# Substitutions in a nanobody against a DUF2249 protein

The target is a DUF2249 domain-containing protein from Dokdonella sp.

Target sequence: MIAVVMRDPAHAVSTPCEADEIDLRNLLAPEPLMRTLGLARQLPQGGGFTVLTPRWPHPLLAALTELGLRHHGQLLADGSARIRIERPLATFLPG

Starting nanobody, numbered sequentially like the target: EVQLVESGGGLVQAGGSLRLSCVASGINARLDLAAWYRQPPGNERDWVATIFIKITFYADSVKGRFTVSRDNAKNTLYLQMNSLEPEDTATYYCWDYDRKIWGQGTLVTVSS

Predicted complex (target, then binder):
Amino acid sequence: MIAVVMRDPAHAVSTPCEADEIDLRNLLAPEPLMRTLGLARQLPQGGGFTVLTPRWPHPLLAALTELGLRHHGQLLADGSARIRIERPLATFLPG
Amino acid sequence: EVQLVESGGGLVQAGGSLRLSCVASGINARLDLAAWYRQPPGNERDWVATIFIKITFYADSVKGRFTVSRDNAKNTLYLQMNSLEPEDTATYYCWDYDRKIWGQGTLVTVSS
Repeated sequence: MIAVVMRDPAHAVSTPCEADEIDLRNLLAPEPLMRTLGLARQLPQGGGFTVLTPRWPHPLLAALTELGLRHHGQLLADGSARIRIERPLATFLPG
Repeated sequence: EVQLVESGGGLVQAGGSLRLSCVASGINARLDLAAWYRQPPGNERDWVATIFIKITFYADSVKGRFTVSRDNAKNTLYLQMNSLEPEDTATYYCWDYDRKIWGQGTLVTVSS
């Protein structure tokens, strides 16, 4: 038997947010962008964090690449995204 | 304390251009993550554009017409507005994300 669960279109089906993840899915533009950039620029070498955004954040991902940050995104079933963001270790980079 | 002062607003005909400035003054008044918002008459404040370092972001309604930039030596944020339309009529505010402060606003009126 298929356990088909009908979900509320306003994110009732939203993937649970883990305790160490930052859930920005209920925020309007530009808050997911502004908050993610605020955190990303403060990352120490080797540091990282995960955000959940209301949708796939094309401009944010481009900005993270330009900042030299690694990012890996997962599109979620409700159209939102889980994005892991990391500052690489500086084994060959100046200070 | 840091204060933000917008200027450059005024009356302009549709299709025209206008350049807004936001000067940050005070000790360590460097703008880092900064944005322009606007509040049309009788409406809520809407996001317009964000700048971080050299990276810029725009609301869909202004993309291609507006350009945000800054001059770090002058602690000044700019908004170049081209191809203005009556719906661009609003009070324009700059926002400093780190300090959570707004400027006083500058009124832009676009006549048809």

Every structure and binding outcome described here is a computational prediction, not a measurement.

## 1. D98K

After the D98K substitution, does binding go down?

Prediction: Yes, sharply, so the starting design remains the baseline. Binder Asp98, in CDR3, forms a salt bridge with target Arg41. Lysine reverses the charge, probably turning attraction into repulsion, and the variant has no reliable modelled pose.

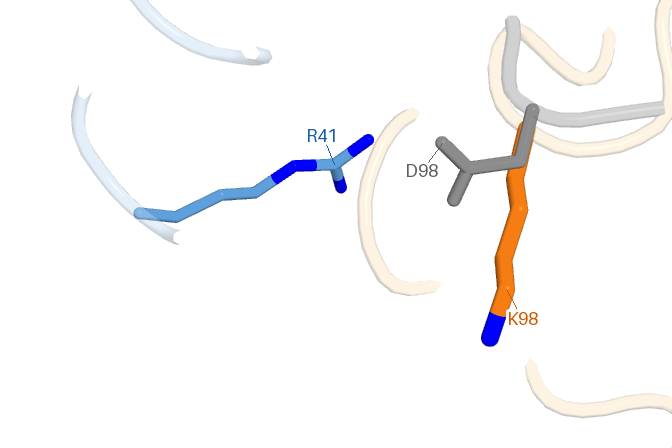
D98K laid onto the earlier design's pose, with the old side chain gray, the new one orange and target Arg41 blue. Throughout, dashed lines are the polar contacts of just the one model drawn; some don't hold up in repeat predictions, and the text doesn't count them.

## 2. K54H/Y97H

What is the likely effect of K54H/Y97H?

Prediction: A gain in binding, and both substitutions enter the baseline. In CDR2, binder Lys54 has no stable contact, whereas His54 hydrogen-bonds to target Glu66. In CDR3, His97 rests against target Met34 as tyrosine did. Binder Asp32 and Leu33 lose their contacts with target Arg41. The new hydrogen bond may help, but neither substitution is tested alone.

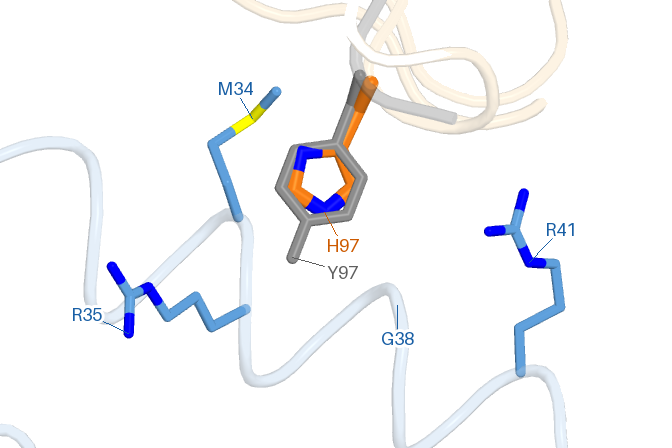
Y97H beside target Met34, Arg35, Gly38 and Arg41.

## 3. L33F

Is L33F affinity-enhancing, affinity-reducing or affinity-neutral?

Prediction: Strongly affinity-enhancing, and Phe33 joins the baseline. This CDR1 position lies against target Met34 and Leu37 both before and after. The broader aromatic ring probably covers this hydrophobic helix surface more fully than leucine does.

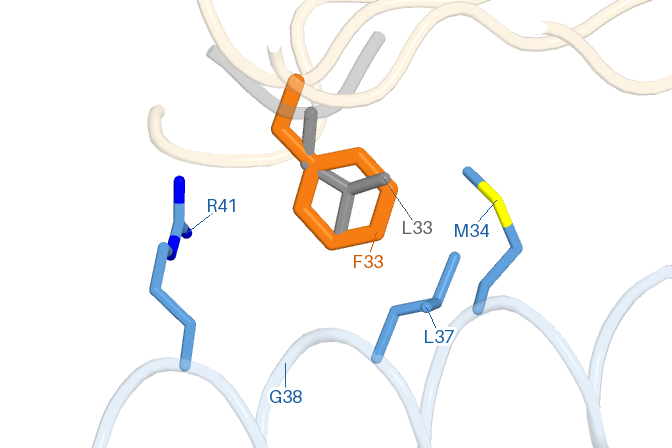
L33F with target Met34, Leu37, Gly38 and Arg41.

## 4. N28D/I55L

Briefly, what does N28D/I55L do to binding?

Prediction: Very little, and the baseline stays. Binder position 28, in CDR1, makes no lasting contact as either residue. In CDR2, Leu55 keeps isoleucine's contacts with target Ala63, Glu66 and Leu67. Nearby packing shifts: binder Trp47 and Phe57 gain target Met34 but each lose another partner, and binder Phe33 loses target Leu37.

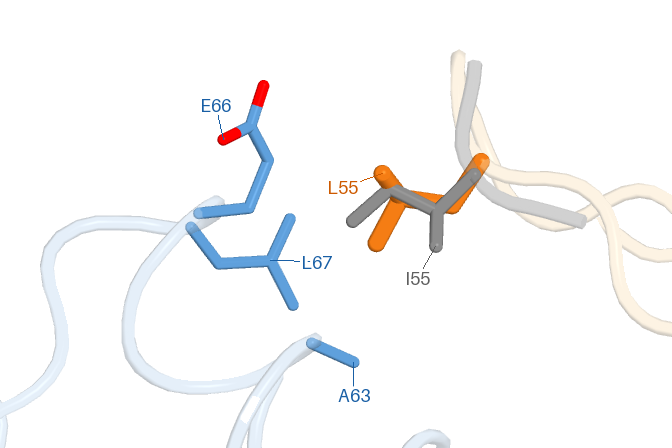
I55L with target Ala63, Glu66 and Leu67.

## 5. D32E/I53L

Does the D32E/I53L variant bind more poorly than the baseline?

Prediction: No, binding is comparable, and neither substitution is kept. Binder position 32 stays acidic and without a stable partner, while Leu53 in CDR2 only grazes target Leu67, as isoleucine does. Conservative changes at the rim of the interface seem to matter little.

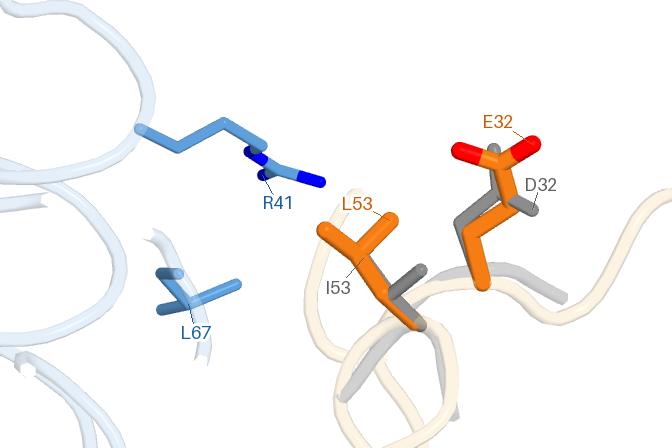
I53L and D32E, with target Arg41 and Leu67.

## 6. I55L

With I55L alone, would the binder hold the target more firmly?

Prediction: No, less firmly, so Ile55 stays. Leucine reaches the same target residues, Ala63, Glu66 and Leu67, though the binder's framework Trp47 loses target Leu33. Isoleucine's branching may fit better, but the contacts do not explain why leucine costs binding here and not alongside N28D.

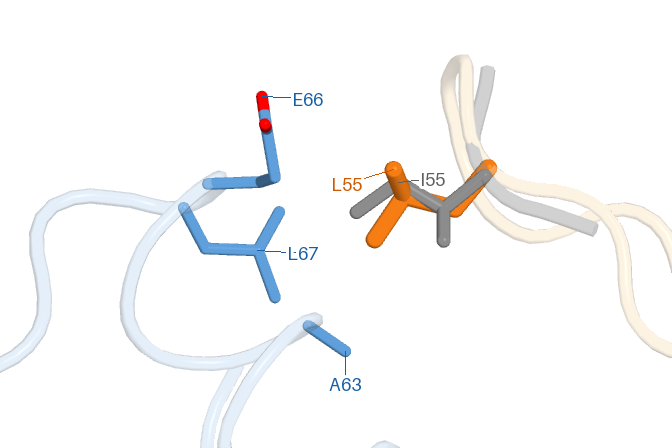
I55L against target Ala63, Glu66 and Leu67.

## 7. F33I/I53F

Does binding fall after F33I/I53F?

Prediction: Yes, steeply, and the baseline is unchanged. Where binder Phe33 sits against target Met34 and Leu37, isoleucine only brushes Met34 and Arg41. Binder position 53 trades a faint contact with target Leu67 for one with Arg41. Losing the ring at 33 is the likelier cause, although the pair cannot be separated.

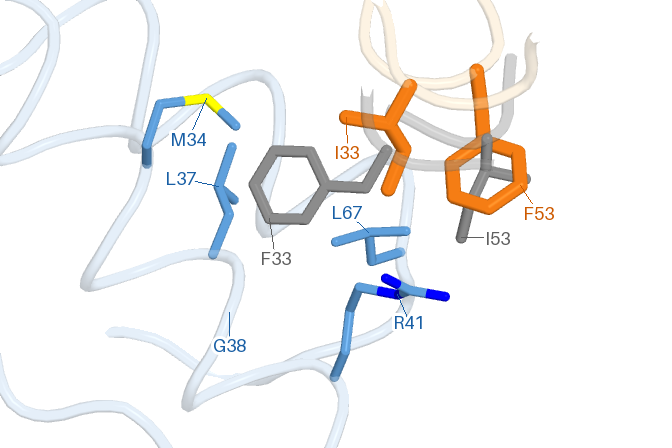
F33I and I53F with target Met34, Leu37, Gly38, Arg41 and Leu67.

## 8. F52V/I55P

What is F52V/I55P likely to do?

Prediction: It weakens binding and is set aside. Binder Phe52, in CDR2, spans target Leu37, Arg41 and Leu67, but valine reaches only Arg41. Pro55 keeps target Ala63 and Glu66 while losing Leu67. Both side chains are smaller, and new contacts from binder Phe33, Ile53 and His97 apparently cannot replace the lost hydrophobic packing.

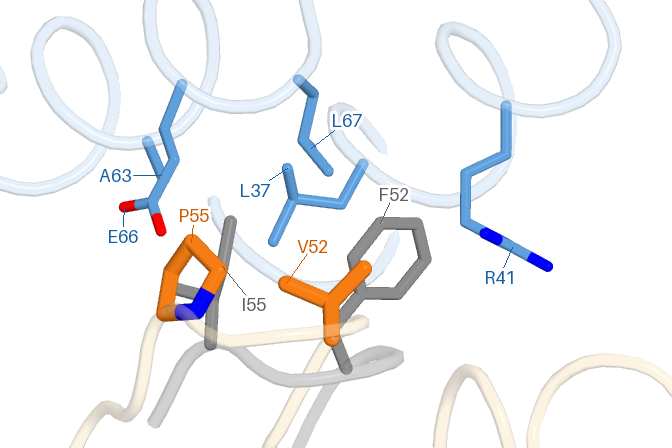
I55P and F52V with target Leu37, Arg41, Ala63, Glu66 and Leu67.

## 9. D32G/A35Y

Does D32G/A35Y enhance affinity, reduce it or leave it alone?

Prediction: It greatly reduces affinity, so the baseline stands. Binder position 32 still has no stable partner. In CDR1, Tyr35 presses on target Met34, which alanine scarcely reaches, while binder Phe33 loses target Leu37 and binder His97 loses Met34. Tyrosine may crowd its neighbours, and glycine may also loosen the loop.

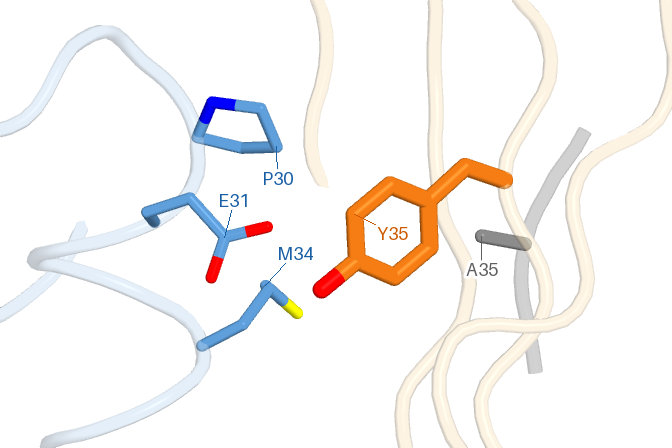
A35Y near target Pro30, Glu31 and Met34.

## 10. A35V/F57A

In brief, how does A35V/F57A affect binding?

Prediction: It impairs binding severely, and neither substitution is kept. Binder Val35 makes fuller contact with target Met34 than alanine does. In CDR2, however, Phe57 bridges target Leu33, Leu37, Pro59 and Ala63, and Ala57 retains only Pro59. Removing the ring plausibly leaves a hydrophobic gap, though valine may share the cost.

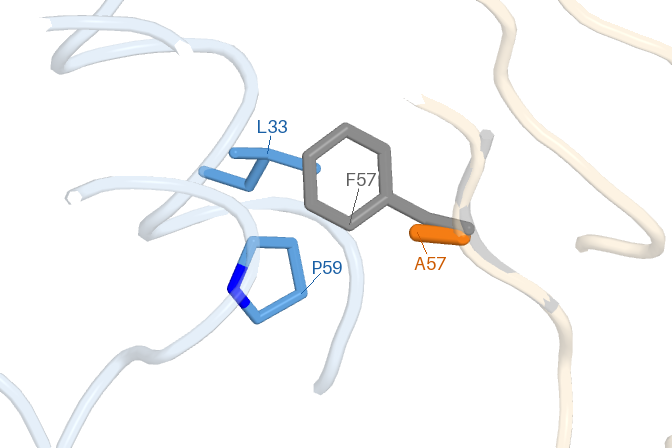
F57A with target Leu33 and Pro59, the old binder laid onto the new pose.

## 11. F57W/D98Y

Would a colleague be right to expect poorer binding from F57W/D98Y?

Prediction: Yes, far poorer, and the baseline holds. Despite its size, binder Trp57 keeps only target Leu33 and Pro59, losing Leu37 and Ala63. Binder Tyr98 lies against target Arg41 but cannot form aspartate's salt bridge. A poorly seated ring, the lost charge pairing or both could be responsible.

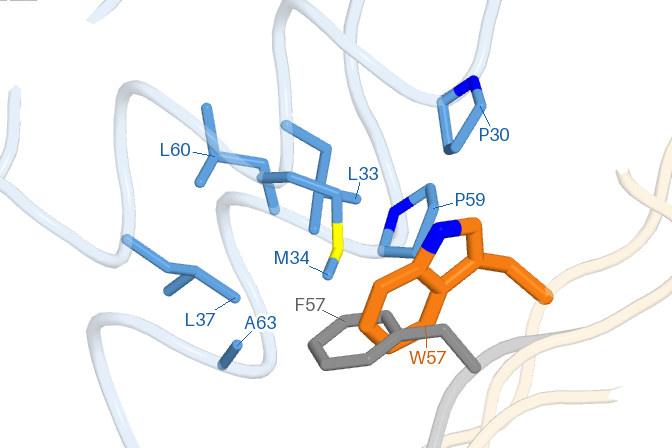
F57W among target Pro30, Leu33, Met34, Leu37, Pro59, Leu60 and Ala63.

## 12. I55Y/F57V

Would I55Y/F57V give the binder a firmer hold?

Prediction: No, a much weaker one, so it is dropped. Binder Tyr55 leaves isoleucine's partners, target Ala63, Glu66 and Leu67, for Pro59 and Ala62. Binder Val57 keeps only target Leu33. Moving the aromatic ring along the loop does not appear to replace the packing of Phe57.

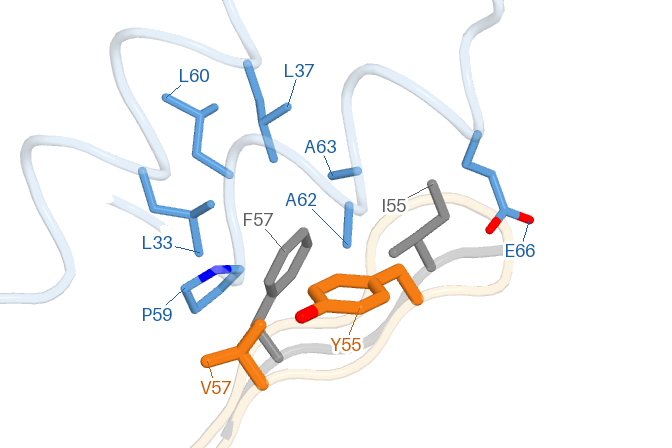
F57V and I55Y with target Leu33, Leu37, Pro59, Leu60, Ala62, Ala63 and Glu66.

## 13. I53E

Does binding decline after I53E?

Prediction: No, it stays level, and the baseline keeps Ile53. Binder Glu53 skims target Arg41 as well as Leu67, without forming a salt bridge. The position is probably exposed enough to accept a charge but gains little from it.

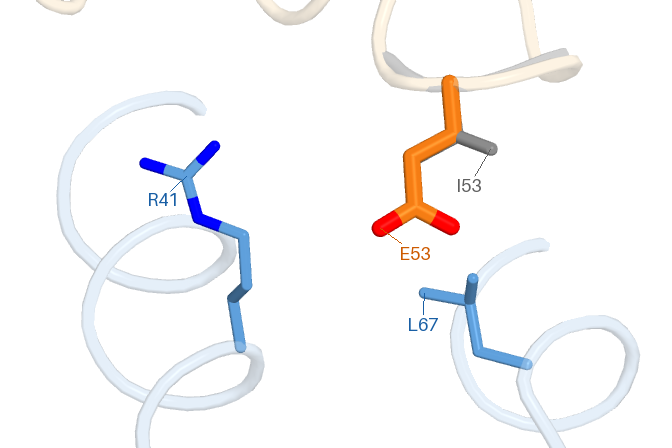
I53E near target Arg41 and Leu67.

## 14. T50M/F52V

What effect should we expect from T50M/F52V?

Prediction: A loss in binding, leaving the baseline as it is. In CDR2, binder Met50 adds target Leu33 to threonine's contact with Met34. Binder Val52 again keeps target Arg41 but gives up Leu37 and Leu67. Both F52V variants lose ground, which suggests that the ring matters without isolating it.

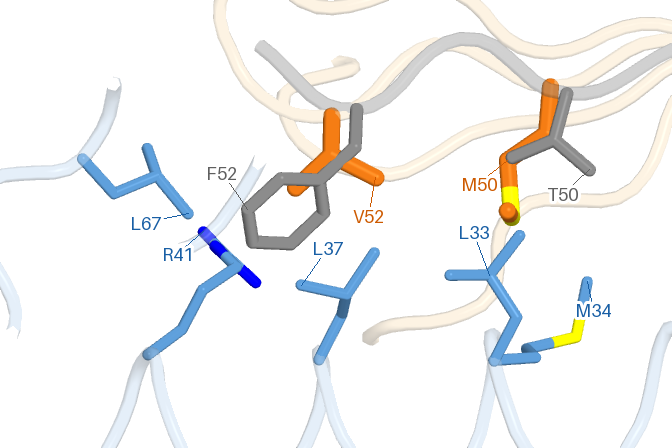
F52V and T50M with target Leu33, Met34, Leu37, Arg41 and Leu67.

## 15. F33L/F52I

How would you classify F33L/F52I: enhancing, reducing or neutral?

Prediction: Affinity-reducing, so both phenylalanines stay. Binder Leu33 contacts target Met34, Leu37 and Arg41, while Ile52 keeps Leu37 and Arg41 but loses Leu67. Binder Asp32 regains its salt bridge to target Arg41, and binder His97 hydrogen-bonds to the backbone of target Met34. These polar gains apparently do not make up for the rings.

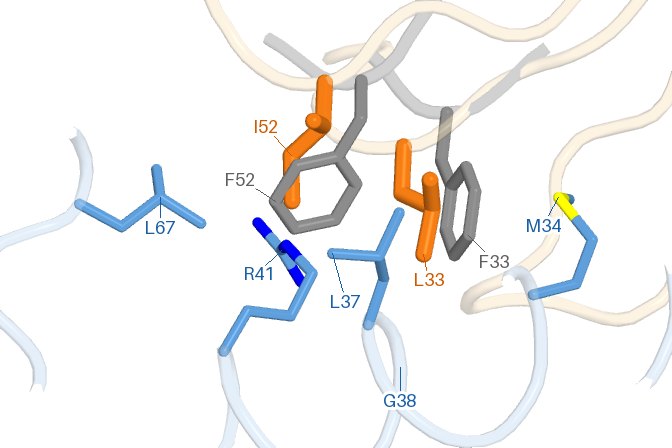
F33L and F52I with target Met34, Leu37, Gly38, Arg41 and Leu67.

## 16. F33N

In short, what does F33N mean for binding?

Prediction: A large loss, and Phe33 remains. Binder Asn33 makes only glancing contact with target Met34 and Arg41 and loses Leu37. A small polar amide is probably a poor cover for this hydrophobic patch.

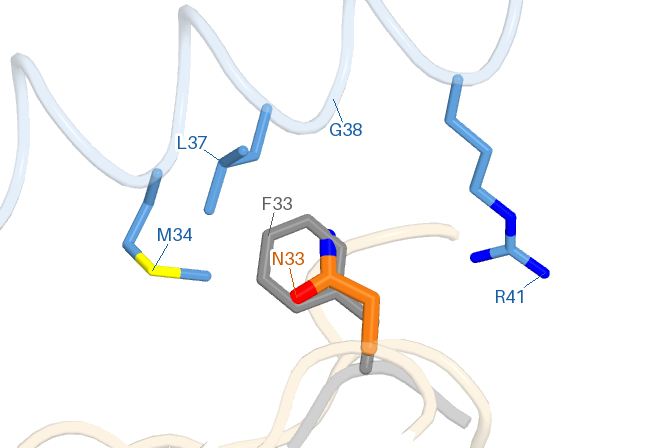
F33N beside target Met34, Leu37, Gly38 and Arg41.

## 17. F33W

Is it true that F33W binds more poorly than the baseline?

Prediction: No, about equally, and the baseline keeps Phe33. Binder Trp33 retains target Met34 and Leu37 and extends to Gly38 and Arg41, while binder His97 loses Met34. A large hydrophobic ring seems to suit the site, but extra reach brings no net benefit.

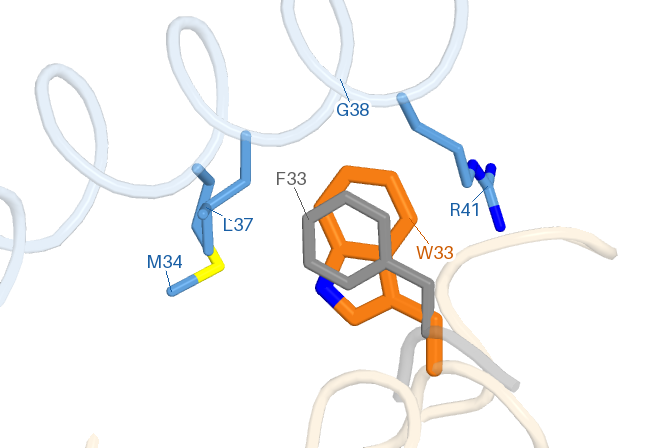
F33W against target Met34, Leu37, Gly38 and Arg41.

## 18. T50V/I53E

Would the binder grip more firmly with T50V/I53E?

Prediction: Yes, and both substitutions enter the baseline. Binder Val50 replaces threonine's hydroxyl with a methyl group and contacts target Pro30 as well as Met34. Binder Trp47 exchanges target Leu33 for Ala29, and Glu53 again just skims target Arg41 and Leu67. Because I53E alone is neutral, valine's nonpolar fit probably supplies the gain, though it may depend on the pairing.

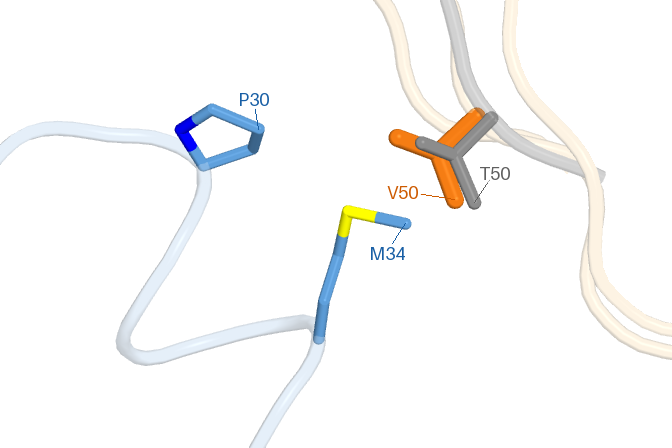
T50V with target Pro30 and Met34.

## 19. F33Y/F52Y

Does binding go down after F33Y/F52Y?

Prediction: Yes, and the baseline is retained. Both binder tyrosines keep the phenylalanines' partners. Tyr33 adds target Arg41 and a hydrogen bond to the backbone of target Met34, and binder Glu53 gains a salt bridge with Arg41. These contacts do not explain the loss, though partly burying the hydroxyls may carry a cost.

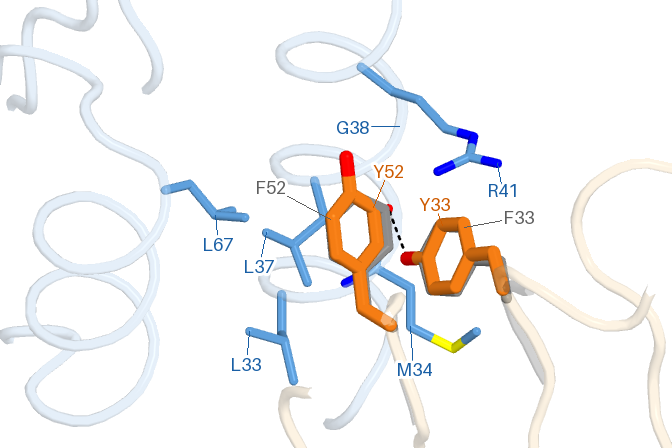
F33Y and F52Y with target Leu33, Met34, Leu37, Gly38, Arg41 and Leu67.

## The resulting design

The best design is variant 18, which carries L33F/T50V/I53E/K54H/Y97H. It is predicted to bind far better than the starting nanobody, with a confidently modelled interface.

Final sequence: EVQLVESGGGLVQAGGSLRLSCVASGINARLDFAAWYRQPPGNERDWVAVIFEHITFYADSVKGRFTVSRDNAKNTLYLQMNSLEPEDTATYYCWDHDRKIWGQGTLVTVSS

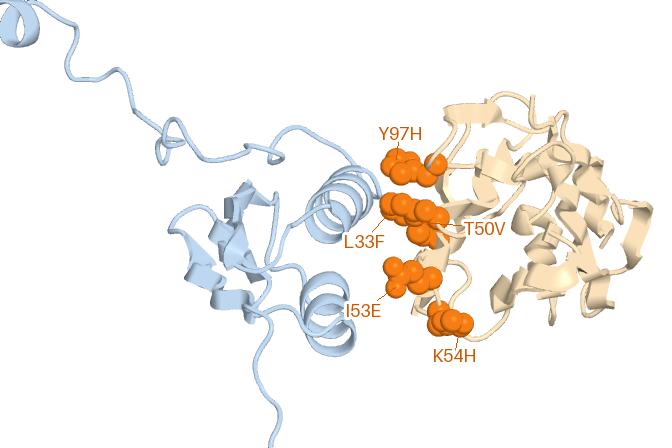
The final complex, with the target pale blue, the binder pale orange and side chains that differ from the start as orange spheres.

## What this target wants from a binder

The predictions favor hydrophobic coverage of the target's helices. Binder position 33 does best with phenylalanine or tryptophan over target Met34 and Leu37. Binder Phe52 spans target Leu37, Arg41 and Leu67, and binder Phe57 bridges target Leu33, Leu37, Pro59 and Ala63. Every variant replacing Phe52 or Phe57 is predicted to bind worse, though each also carries another substitution.

Around these rings, the models favor compact, branched side chains: binder Val50 on target Pro30 and Met34, and binder Ile55 on target Ala63, Glu66 and Leu67. Binder Trp47 covers target Ala29 and Pro30, and binder His97 rests on target Met34. Binder Asp98 supplies the negative charge that pairs with target Arg41. Binder position 53 accepts leucine or glutamate, and the role of His54 is uncertain, since its hydrogen bond is not among the final design's main contacts.

The predictions argue against a positive charge at binder position 98 and a small polar residue at 33. More tentatively, they disfavor enlarging Ala35 or replacing both Phe33 and Phe52 with tyrosine. Extra contacts alone do not ensure stronger predicted binding, and the better designs keep the aromatic core and the Asp98 salt bridge together.